Nanobody variants against ribonuclease P protein component 4

The target is ribonuclease P protein component 4 from the TACK group: MRELARERIDILFNMAVKVYPHNKELARRYVFLAFKIAMRARIRIPRRWRWRYCKKCFSPMIPGVNALVRIKPKGESYIVIHCLDCGNIYRIPLKRRDRGR

The starting nanobody, numbered sequentially along the chain like the target, is: EVQLQASGGGLVQAGGSLRLSCAASGSDYDRIYMAWYRQSPGKERELVAKSYLGDTDYADSVKGRFTISNDAAKNTVDLQMNSLKPEDTAVYYCNAYFAKFRGGRFYAKDVWGQGTQVTVSS

This is the structural model for those sequences.
């Protein structure tokens, strides 16, 4: 059952990315449905999608389209993702066990 | 419509424990995440702990001492605070982010509870 849920989540995220240039609201709806599937199945969003959507507005975050992605090299490196649809900013540390995405 | 109620604060000796609770009421929204923040006098409000789909995130200063957990029976998100230090003295706020789609439109609410004072004496 959890495996079927993960397959549905992958499909929805892929659909969201494809539809985003044509219908941003529908893309957000697909991402939100993926989140609700994960919530009902009591699973995490698969790691491949973890930083590929905005947790605030549920837009897919597509670098160069609606997301700015930067790497901060000083000290311990980290990634900054700026969601341009709602303005939220994510900071993702690059640790030895947790490589950046 | 959506409201958060924080409770469990108080005065405690260093090394002691407290359990804060945050109850949510009156929602037809999906609960996206819940968090605890704190604010000491003269300082900015800081994240203490956050829970999102089973992922938990803690401030470095509280790791190993504080635990965020969801109590489904009480519909609360709790913060268990152990090995308390005077530096943990602050007003603690619970926060939750709710969202829904209705009629093809996205709605979201960032809701804050009233603060609860935690005082840790030496």
């Amino acid at each position: 059952m959890r495996e079927l849920a993960r397959e549905r989540i992958d499909i929805l995220f892929n659909m969201a990315v494809k539809v985003y240039p044509h219908n941003k609201e529908l893309a957000r709806r697909y991402v939100f449905l993926a989140f609700k599937i994960a919530m009902r199945a009591r699973i995490r969003i698969p790691r491949r999608w973890r930083w590929r959507y905005c947790k605030k507005c549920f837009s897919p975050m597509i670098p160069g389209v609606n997301a700015l992605v930067r790497i901060k090299p000083k000290g311990e490196s980290y990634i900054v993702i700026h969601c341009l649809d709602c303005g939220n900013i994510y900071r993702i540390p690059l640790k030895r066990r947790d490589r950046g995405r | 419509e959506v409201q958060l109620q924080a409770s469990g604060g108080g005065l405690v000796q260093a090394g002691g424990s407290l359990r804060l609770s945050c109850a949510a009421s009156g929602s037809d929204y999906d609960r996206i995440y819940m968090a605890w923040y704190r604010q000491s006098p003269g300082k900015e409000r800081e994240l203490v702990a956050k829970s999102y789909l089973g992922d938990t995130d803690y401030a470095d200063s509280v790791k190993g001492r504080f635990t965020i957990s969801n109590d489904a029976a009480k519909n609360t998100v709790d913060l268990q605070m152990n090995s308390l230090k005077p530096e943990d003295t602050a007003v603690y706020y619970c926060n939750a982010y709710f969202a829904k789609f209705r009629g093809g439109r996205f709605y979201a609410k960032d809701v804050w509870g009233q603060g609860t004072q935690v005082t840790v004496s030496s």

Every structure and binding effect here comes from a prediction model, so take each as a plausible guess rather than a measurement.

We begin with D30→N in the nanobody's CDR1, together with A99→T and G104→R in CDR3. Predicted binding is much weaker. In the parent, D30 forms a salt bridge with target K36, A99 rests against target F32, and G104 grazes target E25 and R29. The variant cannot be placed reliably. Losing the charge or crowding target F32 could each be responsible.

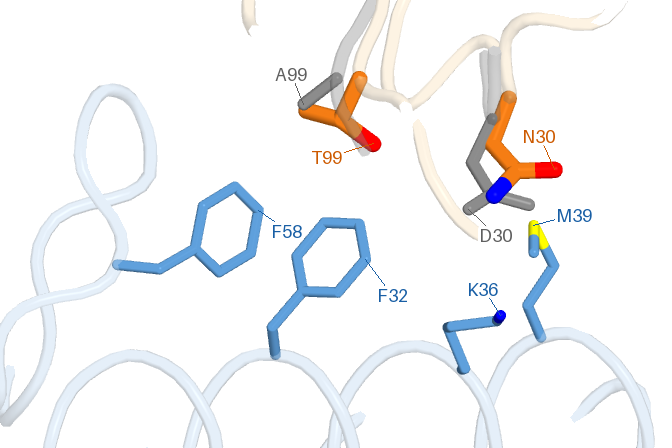
D30→N and A99→T on the parent's pose near target F32 and K36, with old side chains gray, new ones orange and target residues blue. Only one of the repeated predictions is pictured each time, with dashes for its possible hydrogen bonds; the text goes by what most predictions agree on, which may be fewer bonds.

Next come I32→M in CDR1 and D110→N in CDR3, and the variant falls far behind in the prediction. The binder's I32 normally nestles among target F32, F35 and F58, while D110 only brushes target K56. No convincing complex remains. A compact, branched side chain may suit that aromatic cluster better than flexible methionine, although the lost acid could also matter.

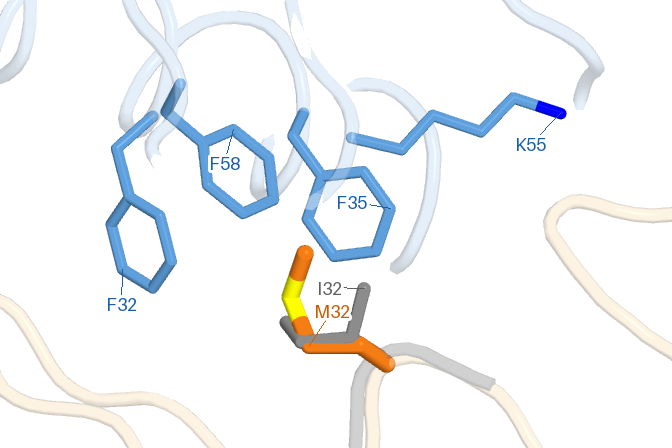
I32→M on the parent's pose, among target F32, F35 and F58.

With L53→G in CDR2 and Y97→N in CDR3, the modelled interface deteriorates sharply. The parent's L53 covers a hydrophobic patch of target F35, A38, M39 and I45, and Y97 lies along target K56, hydrogen bonding to its backbone. Both replacements remove contact surface, presumably why the nanobody's position becomes uncertain.

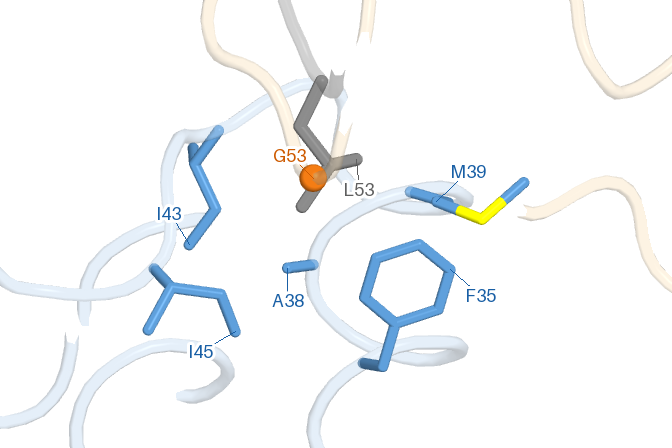
L53→G beside target F35, A38, M39 and I45.

Now take G54→R in CDR2, with R105→K and K109→A in CDR3. Predicted binding is stronger. Where glycine scarcely reached target R44, arginine lies against the target loop at R42, I43 and R44. That loop is itself positive, so the long side chain probably contributes surface contact. Positions 105 and 109 make no lasting contact before or after, which leaves R54 the likeliest, though unproven, cause. This variant becomes the parent.

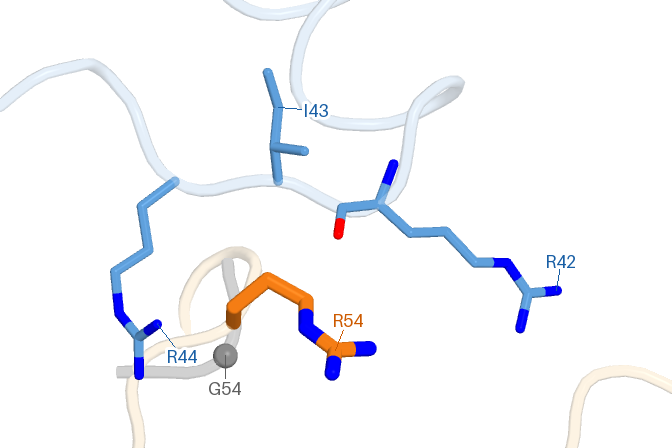
G54→R alongside target R42, I43 and R44.

Pairing Y97→N with F106→L, both in CDR3, makes predicted binding much weaker. N97 no longer holds target K56, and the binder's Y33 loses its hydrogen bond to that lysine too. L106 keeps phenylalanine's contacts with target F32, C57 and F58 but gives up R28. The smaller side chains seem to lack the necessary reach.

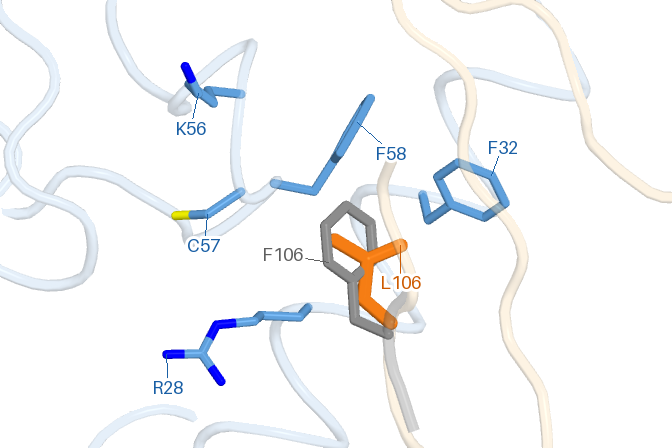
F106→L near target R28, F32, C57 and F58.

The combination of R54→G with K100→R and A109→L in CDR3 comes out far behind in the prediction. Arginine's contact with target R42 through R44 is removed, and no dependable placement emerges. K100 only skimmed target F32, and A109 had no steady partner. Since the starting design docks with glycine at 54, the contacts do not fully explain this.

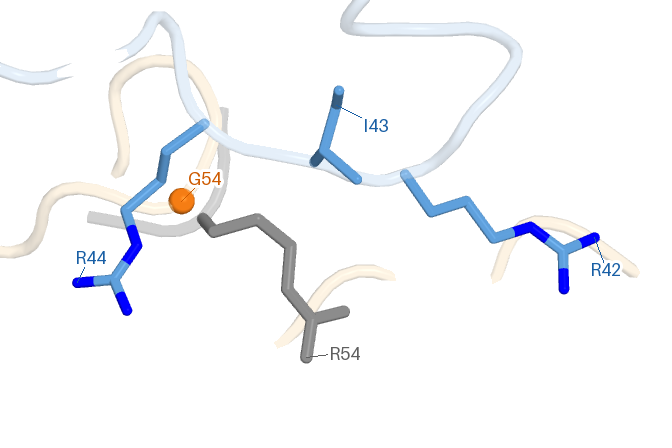
R54→G beside target R42, I43 and R44.

With M34→A in CDR1 and A99→G in CDR3, the modelled interface improves. Position 34 has no steady target contact either way, G99 touches target F32 less than alanine did, and the binder's F106 loses target R28. These contacts do not explain the gain; perhaps smaller residues let the loops settle more comfortably. We carry both changes forward.

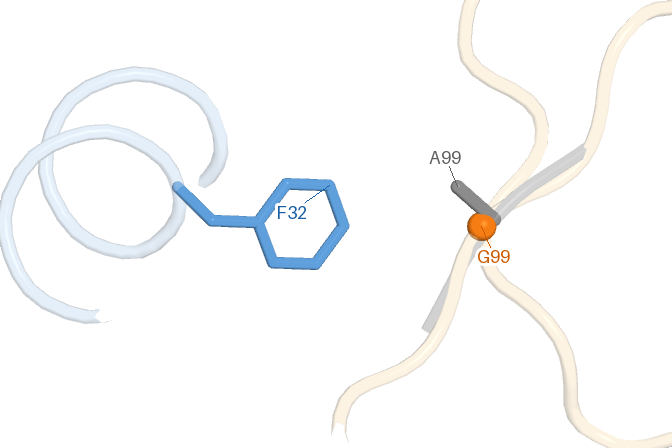
A99→G next to target F32.

Our next variant combines D30→Y, D55→W and F106→L, one in each CDR. Predicted binding weakens greatly. The parent's D30 and D55 form salt bridges with target K36 and R44, and F106 sits against target F32, C57 and F58. The variant finds no reliable orientation, plausibly because bulky neutral rings replace acids facing a basic surface.

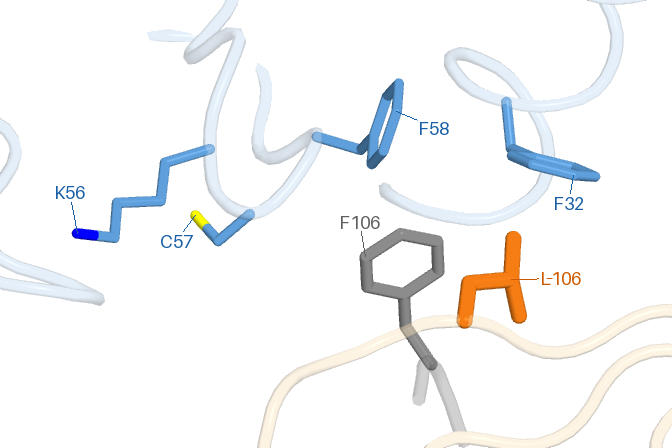
F106→L near target F32, C57 and F58.

What about A34→M, L53→A and R54→G? The modelled interface deteriorates badly. In this parent, L53 meets target F35, A38 and M39, while R54 follows the target loop and makes a backbone hydrogen bond to R44, despite their like charges. Trimming both probably explains the uncertain docking better than restoring methionine at 34, away from the contacts.

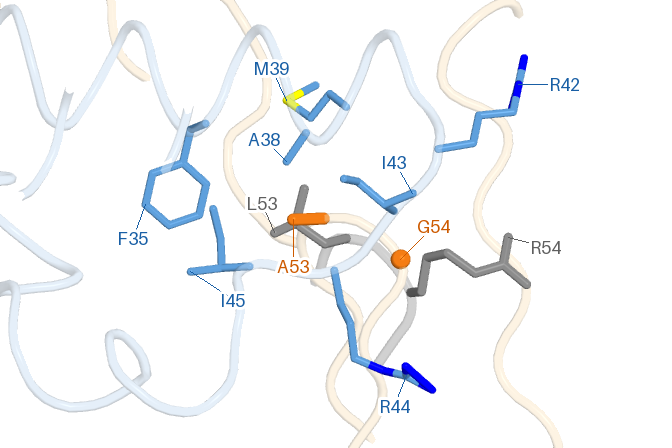
L53→A and R54→G facing target F35, M39, R42 and R44.

Changing L53→D, R54→T and Y97→M puts the variant far behind in the prediction, without a credible binding geometry. Aspartate brings a charge to leucine's hydrophobic patch, which is likely costly. Threonine has less reach along the target loop, and methionine lacks tyrosine's hydroxyl for bonding to the backbone of target K56.

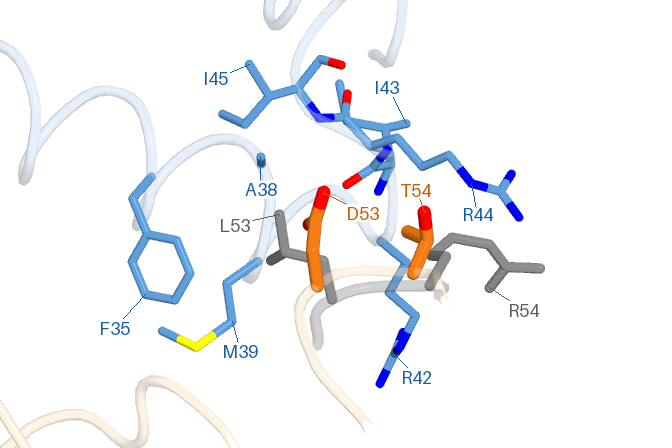
L53→D and R54→T on the parent's pose, near target F35, M39 and R44.

Within CDR2, we now have L53→W, R54→D and D55→Q. Predicted binding is much weaker. W53 covers the hydrophobic patch and even hydrogen bonds to the backbone of target I43. But D54 keeps only target R44, Q55 loses the salt bridge to it, and the binder's Y52 leaves target F35. Tryptophan's new contacts apparently cannot pay for the losses around it.

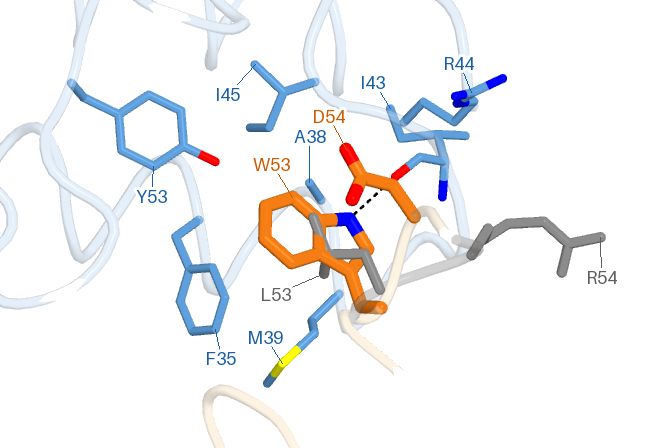
L53→W and R54→D beside target F35, I43, R44 and I45.

In CDR1, D30→L, R31→Y and Y33→T together cause a large deterioration of the modelled interface. The parent's D30 pairs with target K36, R31 lightly touches target F35 and M39, and Y33 hydrogen bonds to target K56. The variant has no trustworthy placement, so we cannot separate lost polar contacts from poorly fitting replacements.

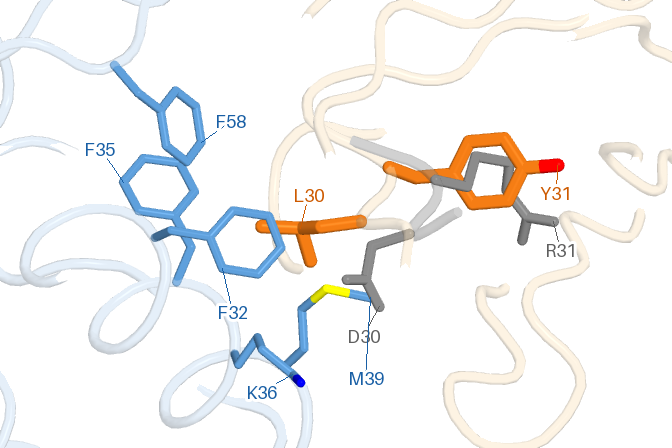
D30→L and R31→Y near target F35, K36 and M39.

Turning to CDR3, Y97→Q and F101→K leave predicted binding far weaker. Y97 had held target K56, and F101 had rested against target R28, R29 and F32; now the docking is unresolved. Lysine would replace a ring with a positive charge beside two arginines, and glutamine may not reproduce tyrosine's fit.

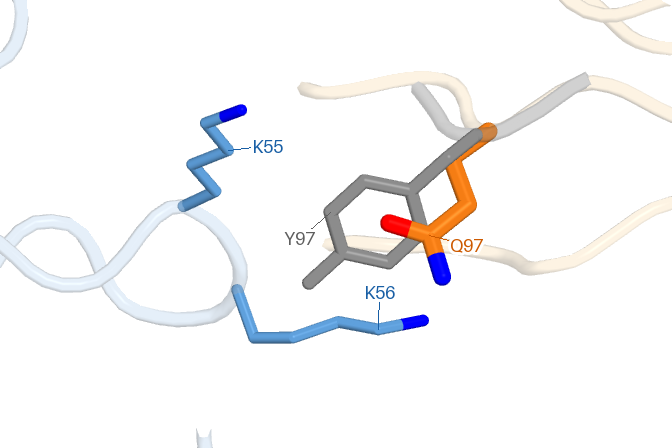
Y97→Q on the parent's pose, beside target K55 and K56.

The variant with L53→A, R54→G and G99→K lands far behind in the prediction. Again the side chains covering the target's hydrophobic patch and adjoining loop are cut back, and again no clear complex forms. Lysine may also crowd target F32, which glycine only grazed.

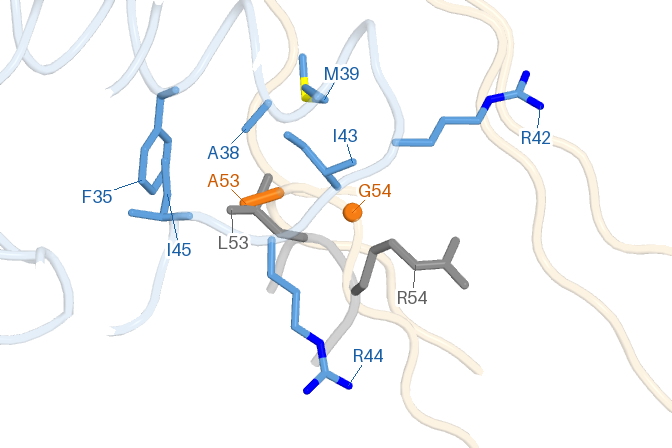
L53→A and R54→G near target F35, A38, M39 and R44.

Now consider Y33→S in CDR1, with K100→G and Y107→H in CDR3. This variant comes out ahead in the prediction. S33 gives up the hydrogen bond to target K56, position 100 still just brushes target F32, and 107 remains without a steady partner. The binder's D30 also slips off target K36. The contacts offer no clear reason for the gain, but Y33's bond appears dispensable here. This is our new parent.

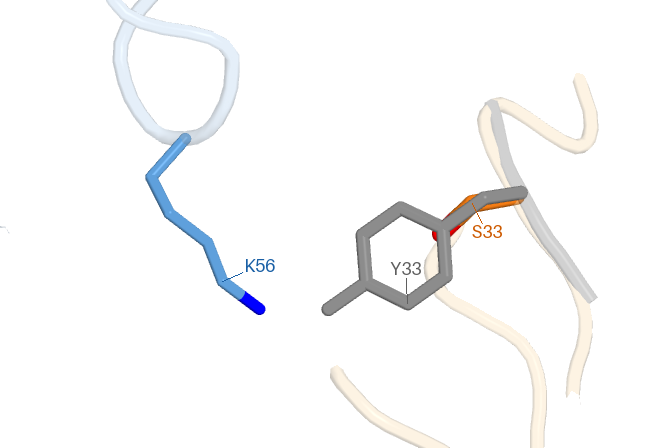
Y33→S next to target K56.

With L53→T, G99→V and D110→E, predicted binding drops steeply, and the nanobody has no settled position. Threonine is smaller and more polar than the leucine on the hydrophobic patch, and valine adds bulk near target F32. The parent's D110 forms a salt bridge with target K56; glutamate keeps the charge, but its extra length may spoil the geometry.

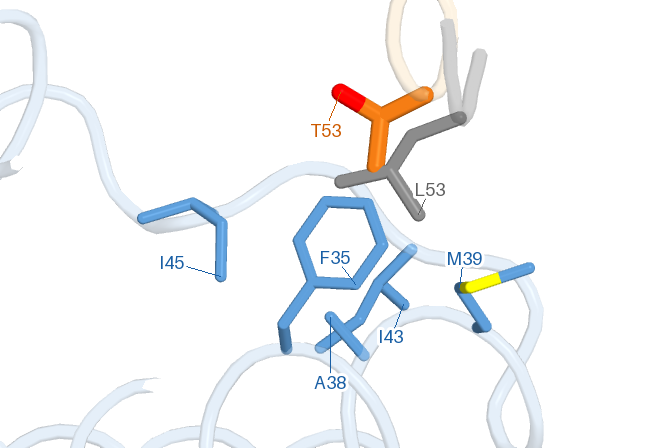
L53→T facing target F35, A38, M39 and I45.

The modelled interface also deteriorates severely with D30→W, I32→Y and D110→E. In the parent, D30 touches target M39 and I32 fits among target F32, F35 and F58. Large rings may overfill these spaces, which would explain the lack of a reliable complex, though the bridge to target K56 could suffer too.

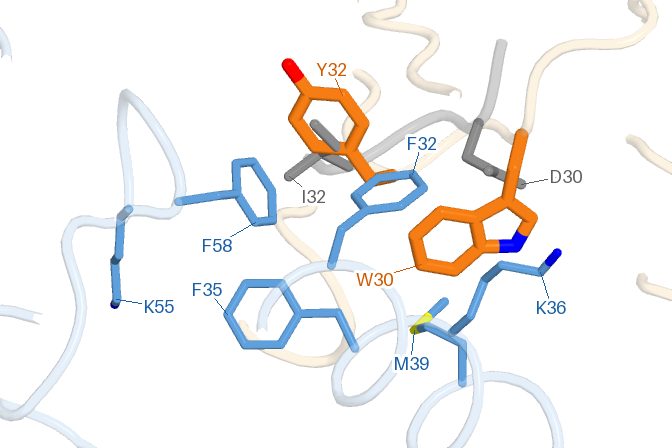
D30→W and I32→Y among target F32, F35, M39 and F58.

Combining R54→Y with Y97→L gives weaker predicted binding. Y54 retains target R42, I43 and the backbone bond to R44, and adds a hydrogen bond to the backbone of target M39. The binder's Y52 and F106 gain contacts with target Y53 and E25, respectively. L97 still touches target K56 but loses the hydrogen bond, which may outweigh those gains.

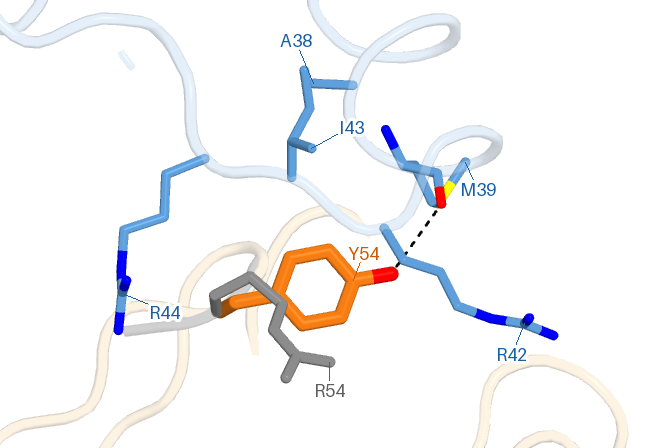
R54→Y near target M39, R42, I43 and R44.

With A34→M, G99→A and A109→K, all returns to starting residues, the variant comes out behind in the prediction. A99 regains target F32 and the binder's F106 regains target R28, while 34 and 109 stay out of steady contact. The contacts do not explain the decline, but it agrees with the earlier gain from shrinking 34 and 99 together.

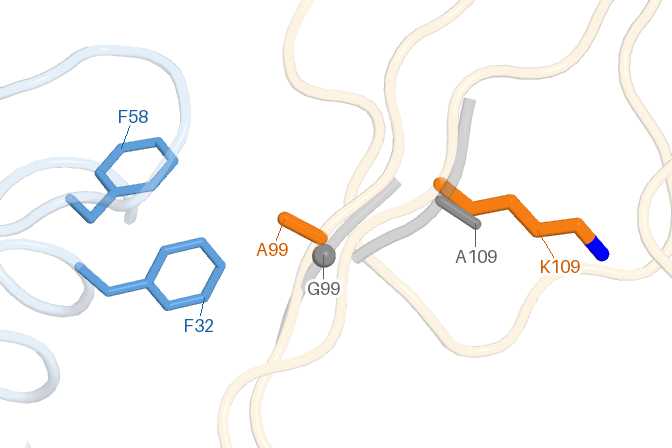
G99→A and A109→K, with target F32 and F58.

The best design overall therefore carries Y33→S, M34→A, G54→R, A99→G, K100→G, R105→K, Y107→H and K109→A. It comes out far ahead of the start in the prediction, with a confidently modelled interface.

Its sequence is: EVQLQASGGGLVQAGGSLRLSCAASGSDYDRISAAWYRQSPGKERELVAKSYLRDTDYADSVKGRFTISNDAAKNTVDLQMNSLKPEDTAVYYCNAYFGGFRGGKFHAADVWGQGTQVTVSS

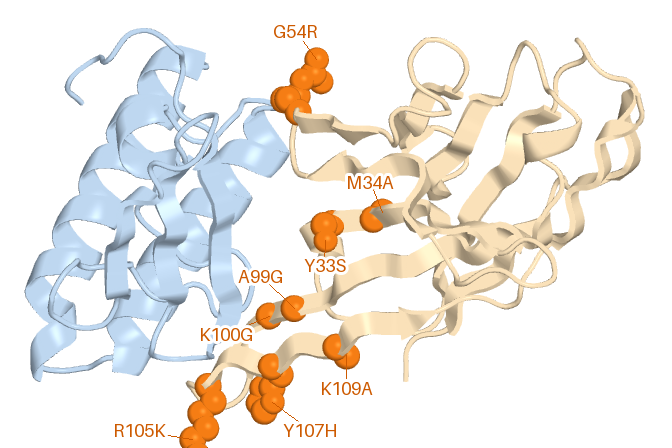
The whole final complex, with the target pale blue, the binder pale orange and side chains that differ from the start as orange spheres.

So what does this target want? The predictions favor a hydrophobic center with polar contacts around it. The binder's branched I32 sits among target F32, F35 and F58, and L53 covers target F35, A38, M39 and I45. Aromatic side chains extend that surface: Y52 meets target F35 and K55 and hydrogen bonds to target Y53, F101 meets target R28, R29 and F32, and F106 meets target F32, C57 and F58.

Around the center, they favor a long arginine at 54 along target R42 through R44, aspartates at 55 and 110 for target R44 and K56, and tyrosine at 97 to bond with the backbone of target K56. D30 stays beside target M39. Small residues at binder positions 33, 34, 99 and 100 accompany predicted gains.

The predictions argue against shrinking L53 or making it polar, replacing Y97, removing the acid at 55, and adding bulk at 30, 32 or 99. Because every variant combines changes, these preferences remain inferences, and extra contacts alone do not guarantee stronger predicted binding.